Binder design notes: a minibinder against a DUF1320 domain-containing protein from Microbacteriaceae

The target is a DUF1320 domain-containing protein from Microbacteriaceae, and the sequence used may be one domain of it. DUF marks a protein family of unknown function.

Target sequence: MAIITTYATLEDIRMKAGFEKASNLADRHVREARRSAQAEIDSALAIRYTVPFVPVPEKIRTLTIKLAAYTLKHDAYGDVASQKALEALRKQLQDLADGDTPITDELGVDLSTSEGVAYDFGDQDRAFTIGQRF

The site combines two kinds of surface. One is the target's N-terminal stretch, from M1 to T9, with small and greasy residues such as I3 and I4. The other is helical and rich in arginine (R28, R31, R34, R35), and continues through Q38 and A39 to D42. P52 sits at the edge.

The binder is an 81-residue minibinder.

Starting design: SSLAFKKKLKKNPELKKIYEKLMDIVKKEYPDEYDDMAGDFEFVVNLYPKSSAEVKAISAINFAFDGNPAAIKKMRKKLAQ

Predicted complex (target, then binder):
Amino acid sequence: MAIITTYATLEDIRMKAGFEKASNLADRHVREARRSAQAEIDSALAIRYTVPFVPVPEKIRTLTIKLAAYTLKHDAYGDVASQKALEALRKQLQDLADGDTPITDELGVDLSTSEGVAYDFGDQDRAFTIGQRF
Amino acid sequence: SSLAFKKKLKKNPELKKIYEKLMDIVKKEYPDEYDDMAGDFEFVVNLYPKSSAEVKAISAINFAFDGNPAAIKKMRKKLAQ
Repeated sequence: MAIITTYATLEDIRMKAGFEKASNLADRHVREARRSAQAEIDSALAIRYTVPFVPVPEKIRTLTIKLAAYTLKHDAYGDVASQKALEALRKQLQDLADGDTPITDELGVDLSTSEGVAYDFGDQDRAFTIGQRF
Repeated sequence: SSLAFKKKLKKNPELKKIYEKLMDIVKKEYPDEYDDMAGDFEFVVNLYPKSSAEVKAISAINFAFDGNPAAIKKMRKKLAQ
């Protein structure tokens, strides 16, 4: 239905990762990290929100930048700090999925679905895939 | 996976047709983006299964040419032909 776009630019991700001036990091790797971050966000939040987010809320843009940037840093350096940052971001993502903090539009309107848990079959691996099982 | 994606195309002729059209256009107009477009289309197909084949192709164009509205407009126009 809705035309989908990126949650964040390659430039913003490079800047957050500290690779804005590093010519040795190919755009393909940044593109892959962005895809991975967007997939992870949508997969986690589909239980509570209509995905994809259109327009993209600032909280979603920021989360995408951080997830992609720390993925790139962890892939490059294998460091504990980046690993812990990713764990913290994934915890934050789970808290958003649980409804602990609402994701809102620029006017402060809660974007969660009004009818409780919504199933978007983009995540077909769920244990709830029986006839009534949703 | 590339194998799982090829299986999806085999089972959905409408999706396969628009994918082949999209890839033919990008090969001719923006050959350096060919591999990235293929990756973006597969990503859109896997993540957003409910959208139409046409919306999937337009969305892949948006991913591949983010920040380049002229390329997006050109690709969308050629896809609609």

In the starting model, binder helix 3 lay along the target's arginines. E33, D36 and D40 made salt bridges there, while F43 and L47 packed further along, around A39. Y48, in the loop that follows, reached I4, P52, Q38 and D42. Binder helix 4 covered the N-terminal stretch through I58, S59, N62 and F63, and D66, in the loop after it, paired with R34. Each round below tested one or more substitutions on the template, meaning the best design so far. Structures and outcomes alike were computed, so every result is a predicted shift in binding and nothing was measured.

Round 1. F43I + D66E was introduced, and the predicted verdict for binding was a large impairment, so the template stayed as it was. F43, on binder helix 3, had packed on the target's R35, Q38 and A39. D66, in the loop after helix 4, had touched T6 and made a salt bridge with R34. Neither new side chain could be placed reliably in the model. Isoleucine lacks the flat aromatic ring of phenylalanine, which may have mattered beside R35, but the two substitutions were not separated here.

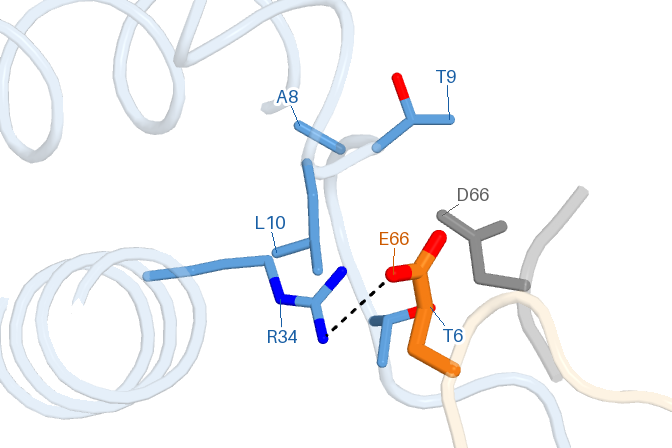
Close-up of D66E with target residues T6, A8, T9, L10 and R34; the old side chain is gray, the new one orange and the target's residues blue. Throughout, dashed lines are the polar contacts of just the one model drawn; the discussion ignores those that don't recur across predictions.

Round 2. The predicted outcome of S59A was a large loss of binding to the target, and the template was kept. S59 sits on binder helix 4, where its side chain hydrogen-bonded to the backbone of the target's I4 and also packed against that residue. The model gave no trustworthy position for A59. Alanine has no hydroxyl, so it could not have made that hydrogen bond, and this is the likeliest reason for the drop.

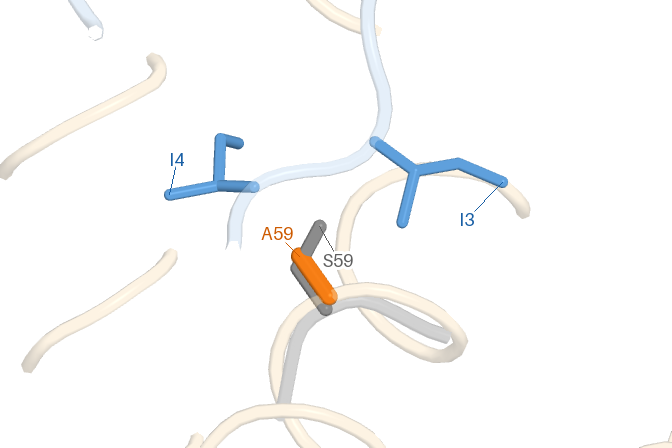
Close-up of S59A, laid onto the earlier design's pose, with target residues I3 and I4.

Round 3. D36N was predicted to favor complex formation strongly, and it became the new template. On binder helix 3, D36 had made salt bridges with the target's R28 and R31, packed on R31, and hydrogen-bonded to R35 through its own backbone. N36 still packed on R31 but hydrogen-bonded to D27 instead. Losing salt bridges would not normally look like a gain. One possible reason is that a neutral amide sits more easily than a second acid beside the acidic D27.

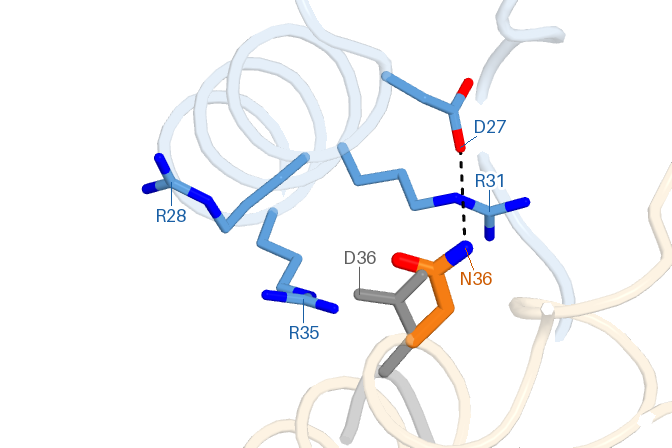
Close-up of D36N with target residues D27, R28, R31 and R35.

Round 4. D40Q + Y48K: a much worse binder by prediction, and not carried forward. D40, on binder helix 3, had made salt bridges with the target's R31 and R35. Y48, in the following loop, had packed on I4 and P52 and hydrogen-bonded to Q38 and D42. Neither replacement had a dependable pose. Glutamine is neutral and cannot form a salt bridge with arginine, which may have contributed, though the share owed to Y48K is unknown.

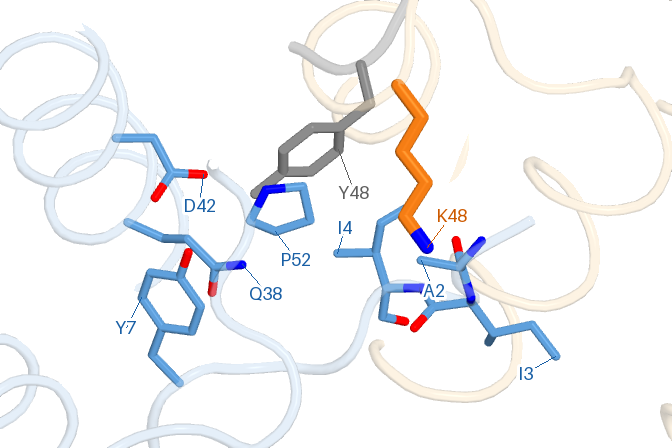
Close-up of Y48K, laid onto the earlier design's pose, with target residues A2, I3, I4, Y7, Q38, D42 and P52.

Round 5. So, how did the F43Y + S59N variant compare with the template? It was predicted to bind far more weakly, and the template did not change. F43 had packed on the target's R35 and Q38, while the S59 side chain had held the backbone of I4 by a hydrogen bond. Both new side chains were left without a clear placement. Asparagine is larger than serine and may not have fitted against I4, but this pair alone could not show which substitution did the harm.

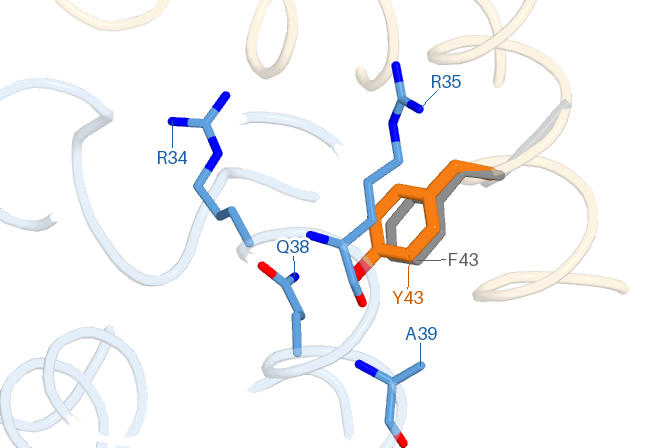
Close-up of F43Y, laid onto the earlier design's pose, with target residues R34, R35, Q38 and A39.

Round 6. With L47Y + S51N introduced, the predicted verdict for binding was impairment, and the template was retained. Position 47 is on binder helix 3, and both the old leucine and the new tyrosine packed on the target's A39. Position 51 is in the loop before helix 4. S51 had made only slight contact with I4, whereas the N51 side chain hydrogen-bonded to the backbone of A2. The listed contacts therefore improved if anything, and they do not explain the result.

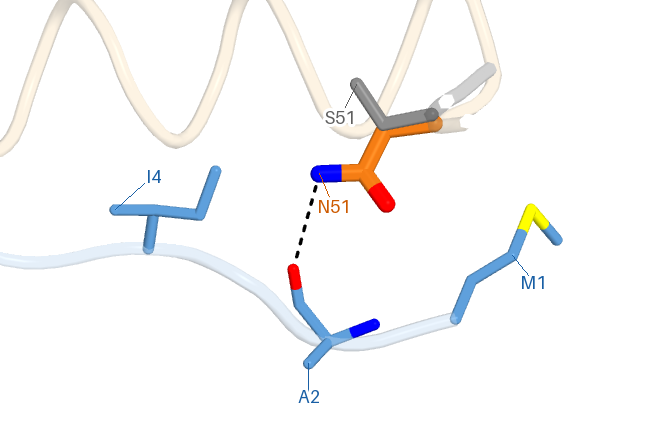
Close-up of S51N with target residues M1, A2 and I4.

Round 7. The predicted outcome of D40E was a large loss of binding, so D40 remained in the template. This was a puzzling result. D40 had made salt bridges with the target's R31 and R35, and E40 kept both while adding one to R34. The backbone of F63, on binder helix 4, also gained a hydrogen bond to R31. The negative charge was preserved and the contacts grew, so nothing in them accounts for the drop.

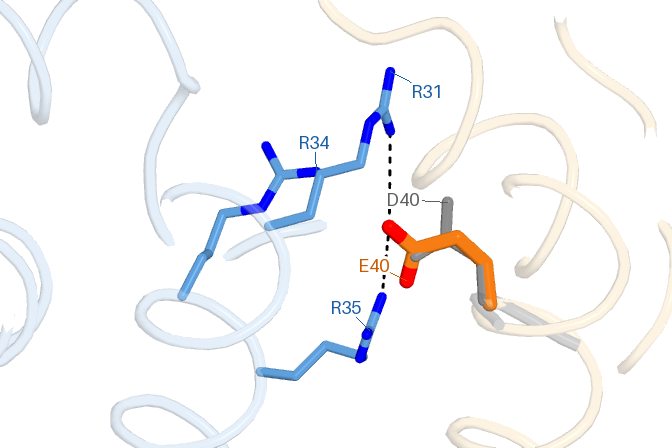
Close-up of D40E with target residues R31, R34 and R35.

Round 8. D40Y + F63D was expected to disfavor complex formation strongly, and the template stood. D40 had paired with the target's R31 and R35. F63, on binder helix 4, had packed on I4, T5, T6 and Q38 and hydrogen-bonded to R34 through its backbone. Neither Y40 nor D63 was placed with any confidence. Tyrosine carries no negative charge to offer the arginines, which probably hurt, but F63D may have been as much to blame.

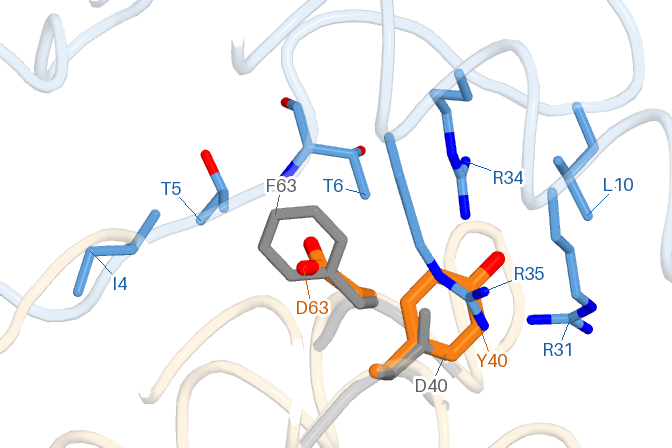
Close-up of F63D and D40Y, laid onto the earlier design's pose, with target residues I4, T5, T6, L10, R31, R34 and R35.

Round 9. A64M: a much worse binder in the model's estimate, and it was dropped. A64, on binder helix 4, met the target through its backbone, which hydrogen-bonded to R31. Every residue type except proline has the same backbone group to offer, so the substitution did not remove the means of making that bond. M64 nevertheless had no settled position. The long methionine side chain was perhaps too bulky for a spot that had held only a methyl group.

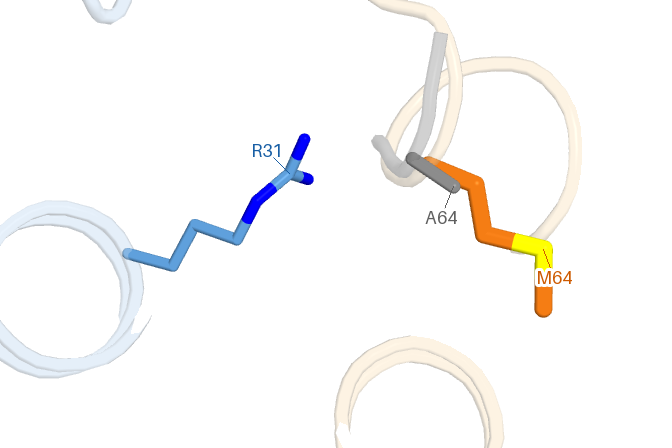
Close-up of A64M, laid onto the earlier design's pose, with target residue R31.

Round 10. So, the D40Q + V55F variant against the template: the variant was predicted to bind much more weakly, and the template was unchanged. D40 had made its salt bridges with the target's R31 and R35. V55, on binder helix 4, had packed on M1. The model could not settle either new side chain. As in round 4, the neutral glutamine gave up a charge that suits arginine, and again a partner substitution kept the effect from being isolated.

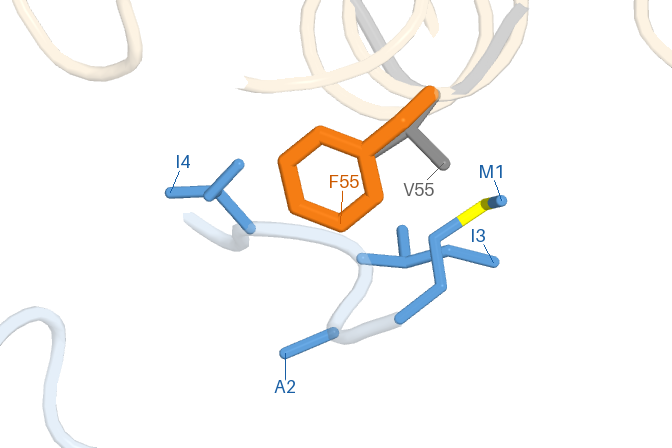
Close-up of V55F, laid onto the earlier design's pose, with target residues M1, A2, I3 and I4.

Round 11. F43Y was now introduced alone, and the predicted verdict was a large impairment, leaving F43 in the template. The phenylalanine had packed on the target's R35 and Q38. Y43 still packed on R35, and its side chain gained a hydrogen bond to that residue's backbone, but contact with Q38 was gone. Elsewhere, the binder's Y48 lost its hydrogen bond to Q38. The added hydroxyl probably disturbed the packing near Q38 by more than its new bond repaid. This round also showed that F43Y was enough by itself for a large predicted loss.

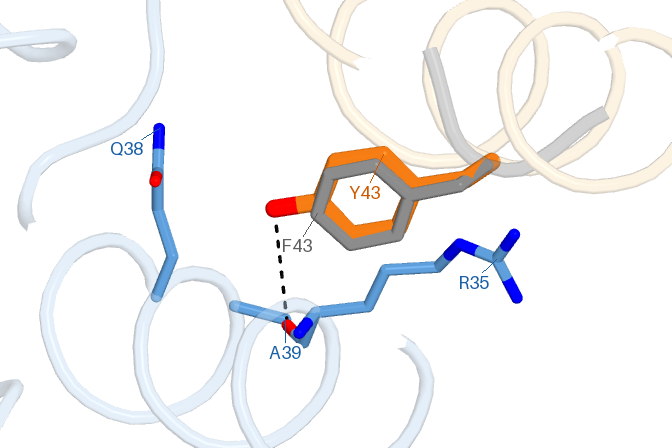
Close-up of F43Y with target residues R35, Q38 and A39.

Round 12. The predicted outcome of D40E + L47M was a large gain in binding to the target, and the pair became the new template. E40 made salt bridges with the target's R31, R34 and R35, just as it had in round 7. M47 packed on A39, as L47 had. In addition, F43 now packed on A39, S51 packed on M1, and the backbone of F63 hydrogen-bonded to R31. Since D40E alone had fared badly, the gain belongs to the combination. The more flexible methionine may have let the helix settle around the longer acid, but L47M was never tried alone.

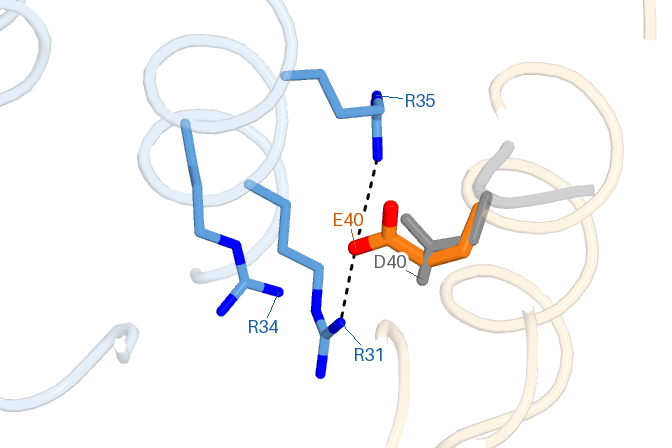
Close-up of D40E with target residues R31, R34 and R35.

Round 13. F63A was predicted to leave complex formation about where it was, and the template kept F63. The phenylalanine ring had packed on the target's I4, T5, T6 and Q38, and A63 lost all of that. The backbone hydrogen bonds to R31 and R34 remained, as a change of side chain allows. D66 gained packing on L10, while F43 lost its contact with A39 and N62 lost its hydrogen bond to the backbone of I4. The retained backbone bonds may be why so much lost packing cost so little.

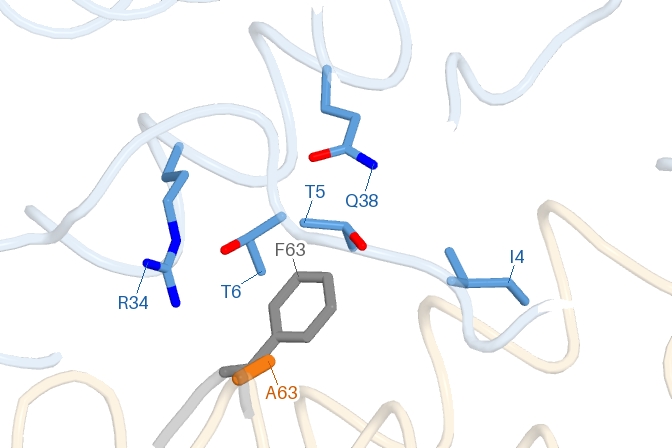
Close-up of F63A with target residues I4, T5, T6, R34 and Q38.

Round 14. N36W: a far worse binder, according to the prediction, and N36 stayed. The asparagine had hydrogen-bonded to the target's D27 and packed on R31. W36 packed on both residues but made no hydrogen bond to D27. Tryptophan is much larger than asparagine and mostly nonpolar, so it was probably a poor partner for a charged aspartate.

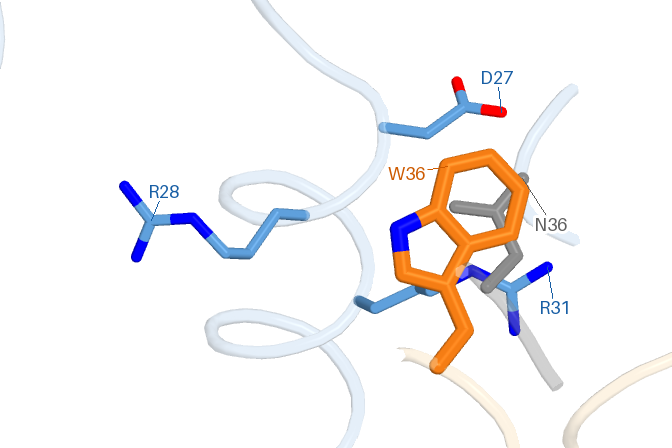
Close-up of N36W with target residues D27, R28 and R31.

Round 15. So, the E40N + M47K variant versus the template: the variant was predicted to bind much more weakly and was set aside. E40 had made salt bridges with the target's R31, R34 and R35, and M47 had packed on A39. Neither N40 nor K47 took up a reliable position. One substitution removed a negative charge and the other added a positive one, an unpromising direction next to a cluster of arginines. The two effects cannot be told apart.

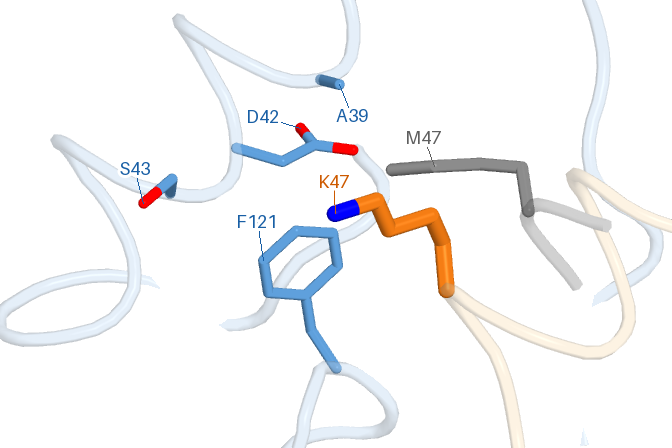
Close-up of M47K with target residues A39, D42, S43 and F121.

Round 16. When S51A was introduced, the predicted verdict for binding was improvement, and A51 entered the template. Both the serine and the alanine, in the loop before binder helix 4, packed on the target's M1. The hydroxyl of S51 had no listed hydrogen bond to the target, so removing it may simply have given M1 a less polar neighbor.

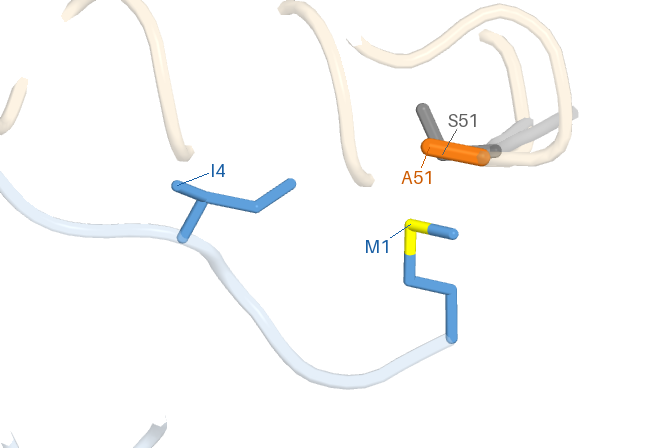
Close-up of S51A with target residues M1 and I4.

Round 17. The predicted outcome of R76E was no real change in binding, and R76 was kept. R76, on binder helix 5, had only grazed the target's I3, and E76 made no steady contact at all. N62 lost its hydrogen bond to the backbone of I4 along the way. Reversing a charge probably mattered little here because the side chain lay at the margin of the interface.

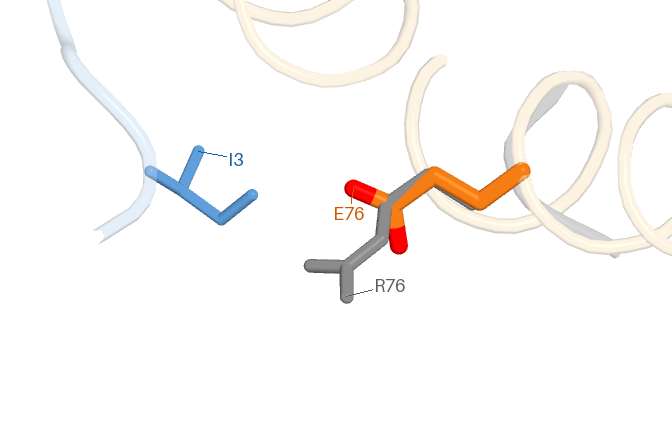
Close-up of R76E with target residue I3.

The best design overall was the template left by round 16, carrying D36N, D40E, L47M and S51A. It was predicted to bind far better than the starting design, with a confidently modelled interface.

Final design: SSLAFKKKLKKNPELKKIYEKLMDIVKKEYPDEYDNMAGEFEFVVNMYPKASAEVKAISAINFAFDGNPAAIKKMRKKLAQ

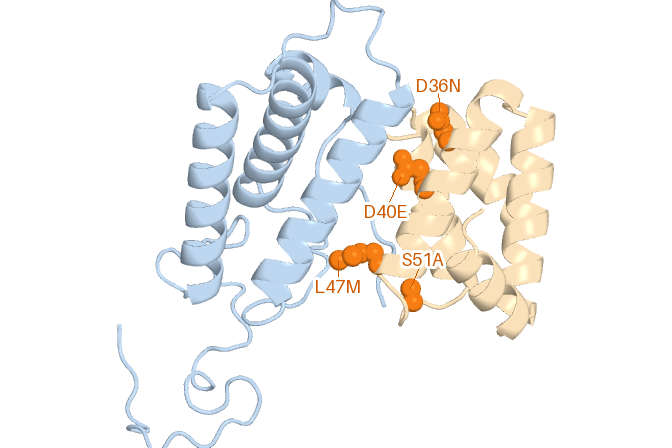
The whole final complex, with the target in pale blue, the binder in pale orange, and the side chains that differ from the start as orange spheres.

What this target wants from a binder

The predictions favor an acid at position 40 of the binder, facing the target's R31, R34 and R35. Glutamate did well there only together with M47, and the neutral replacements all failed in pairs, so the case for charge is good but not isolated. E33 and D66 add salt bridges to R31 and R34. More acid is not always better, though: at position 36, near D27, neutral asparagine was favored over both aspartate and tryptophan.

Around R35 and A39, the predictions favor phenylalanine at 43, where tyrosine alone was costly, and methionine at 47 beside E40. Y48 spans I4, P52, Q38 and D42, and is best kept, although its only replacement was tested alongside D40Q.

Along the N-terminal stretch, a serine at 59 to bond the backbone of I4 and small alanines at 51 and 64 were favored. I58 packs on I3 but was never varied. F63 packs widely, yet alanine served about as well, and position 76 looks free to change.

The things to avoid, on these predictions, are bulk at 64, a lost hydroxyl at 59, an added one at 43, and, more tentatively, neutral or positive side chains facing the arginines. Contacts alone were an unsure guide, since D40E gained salt bridges and still fell well short until L47M joined it.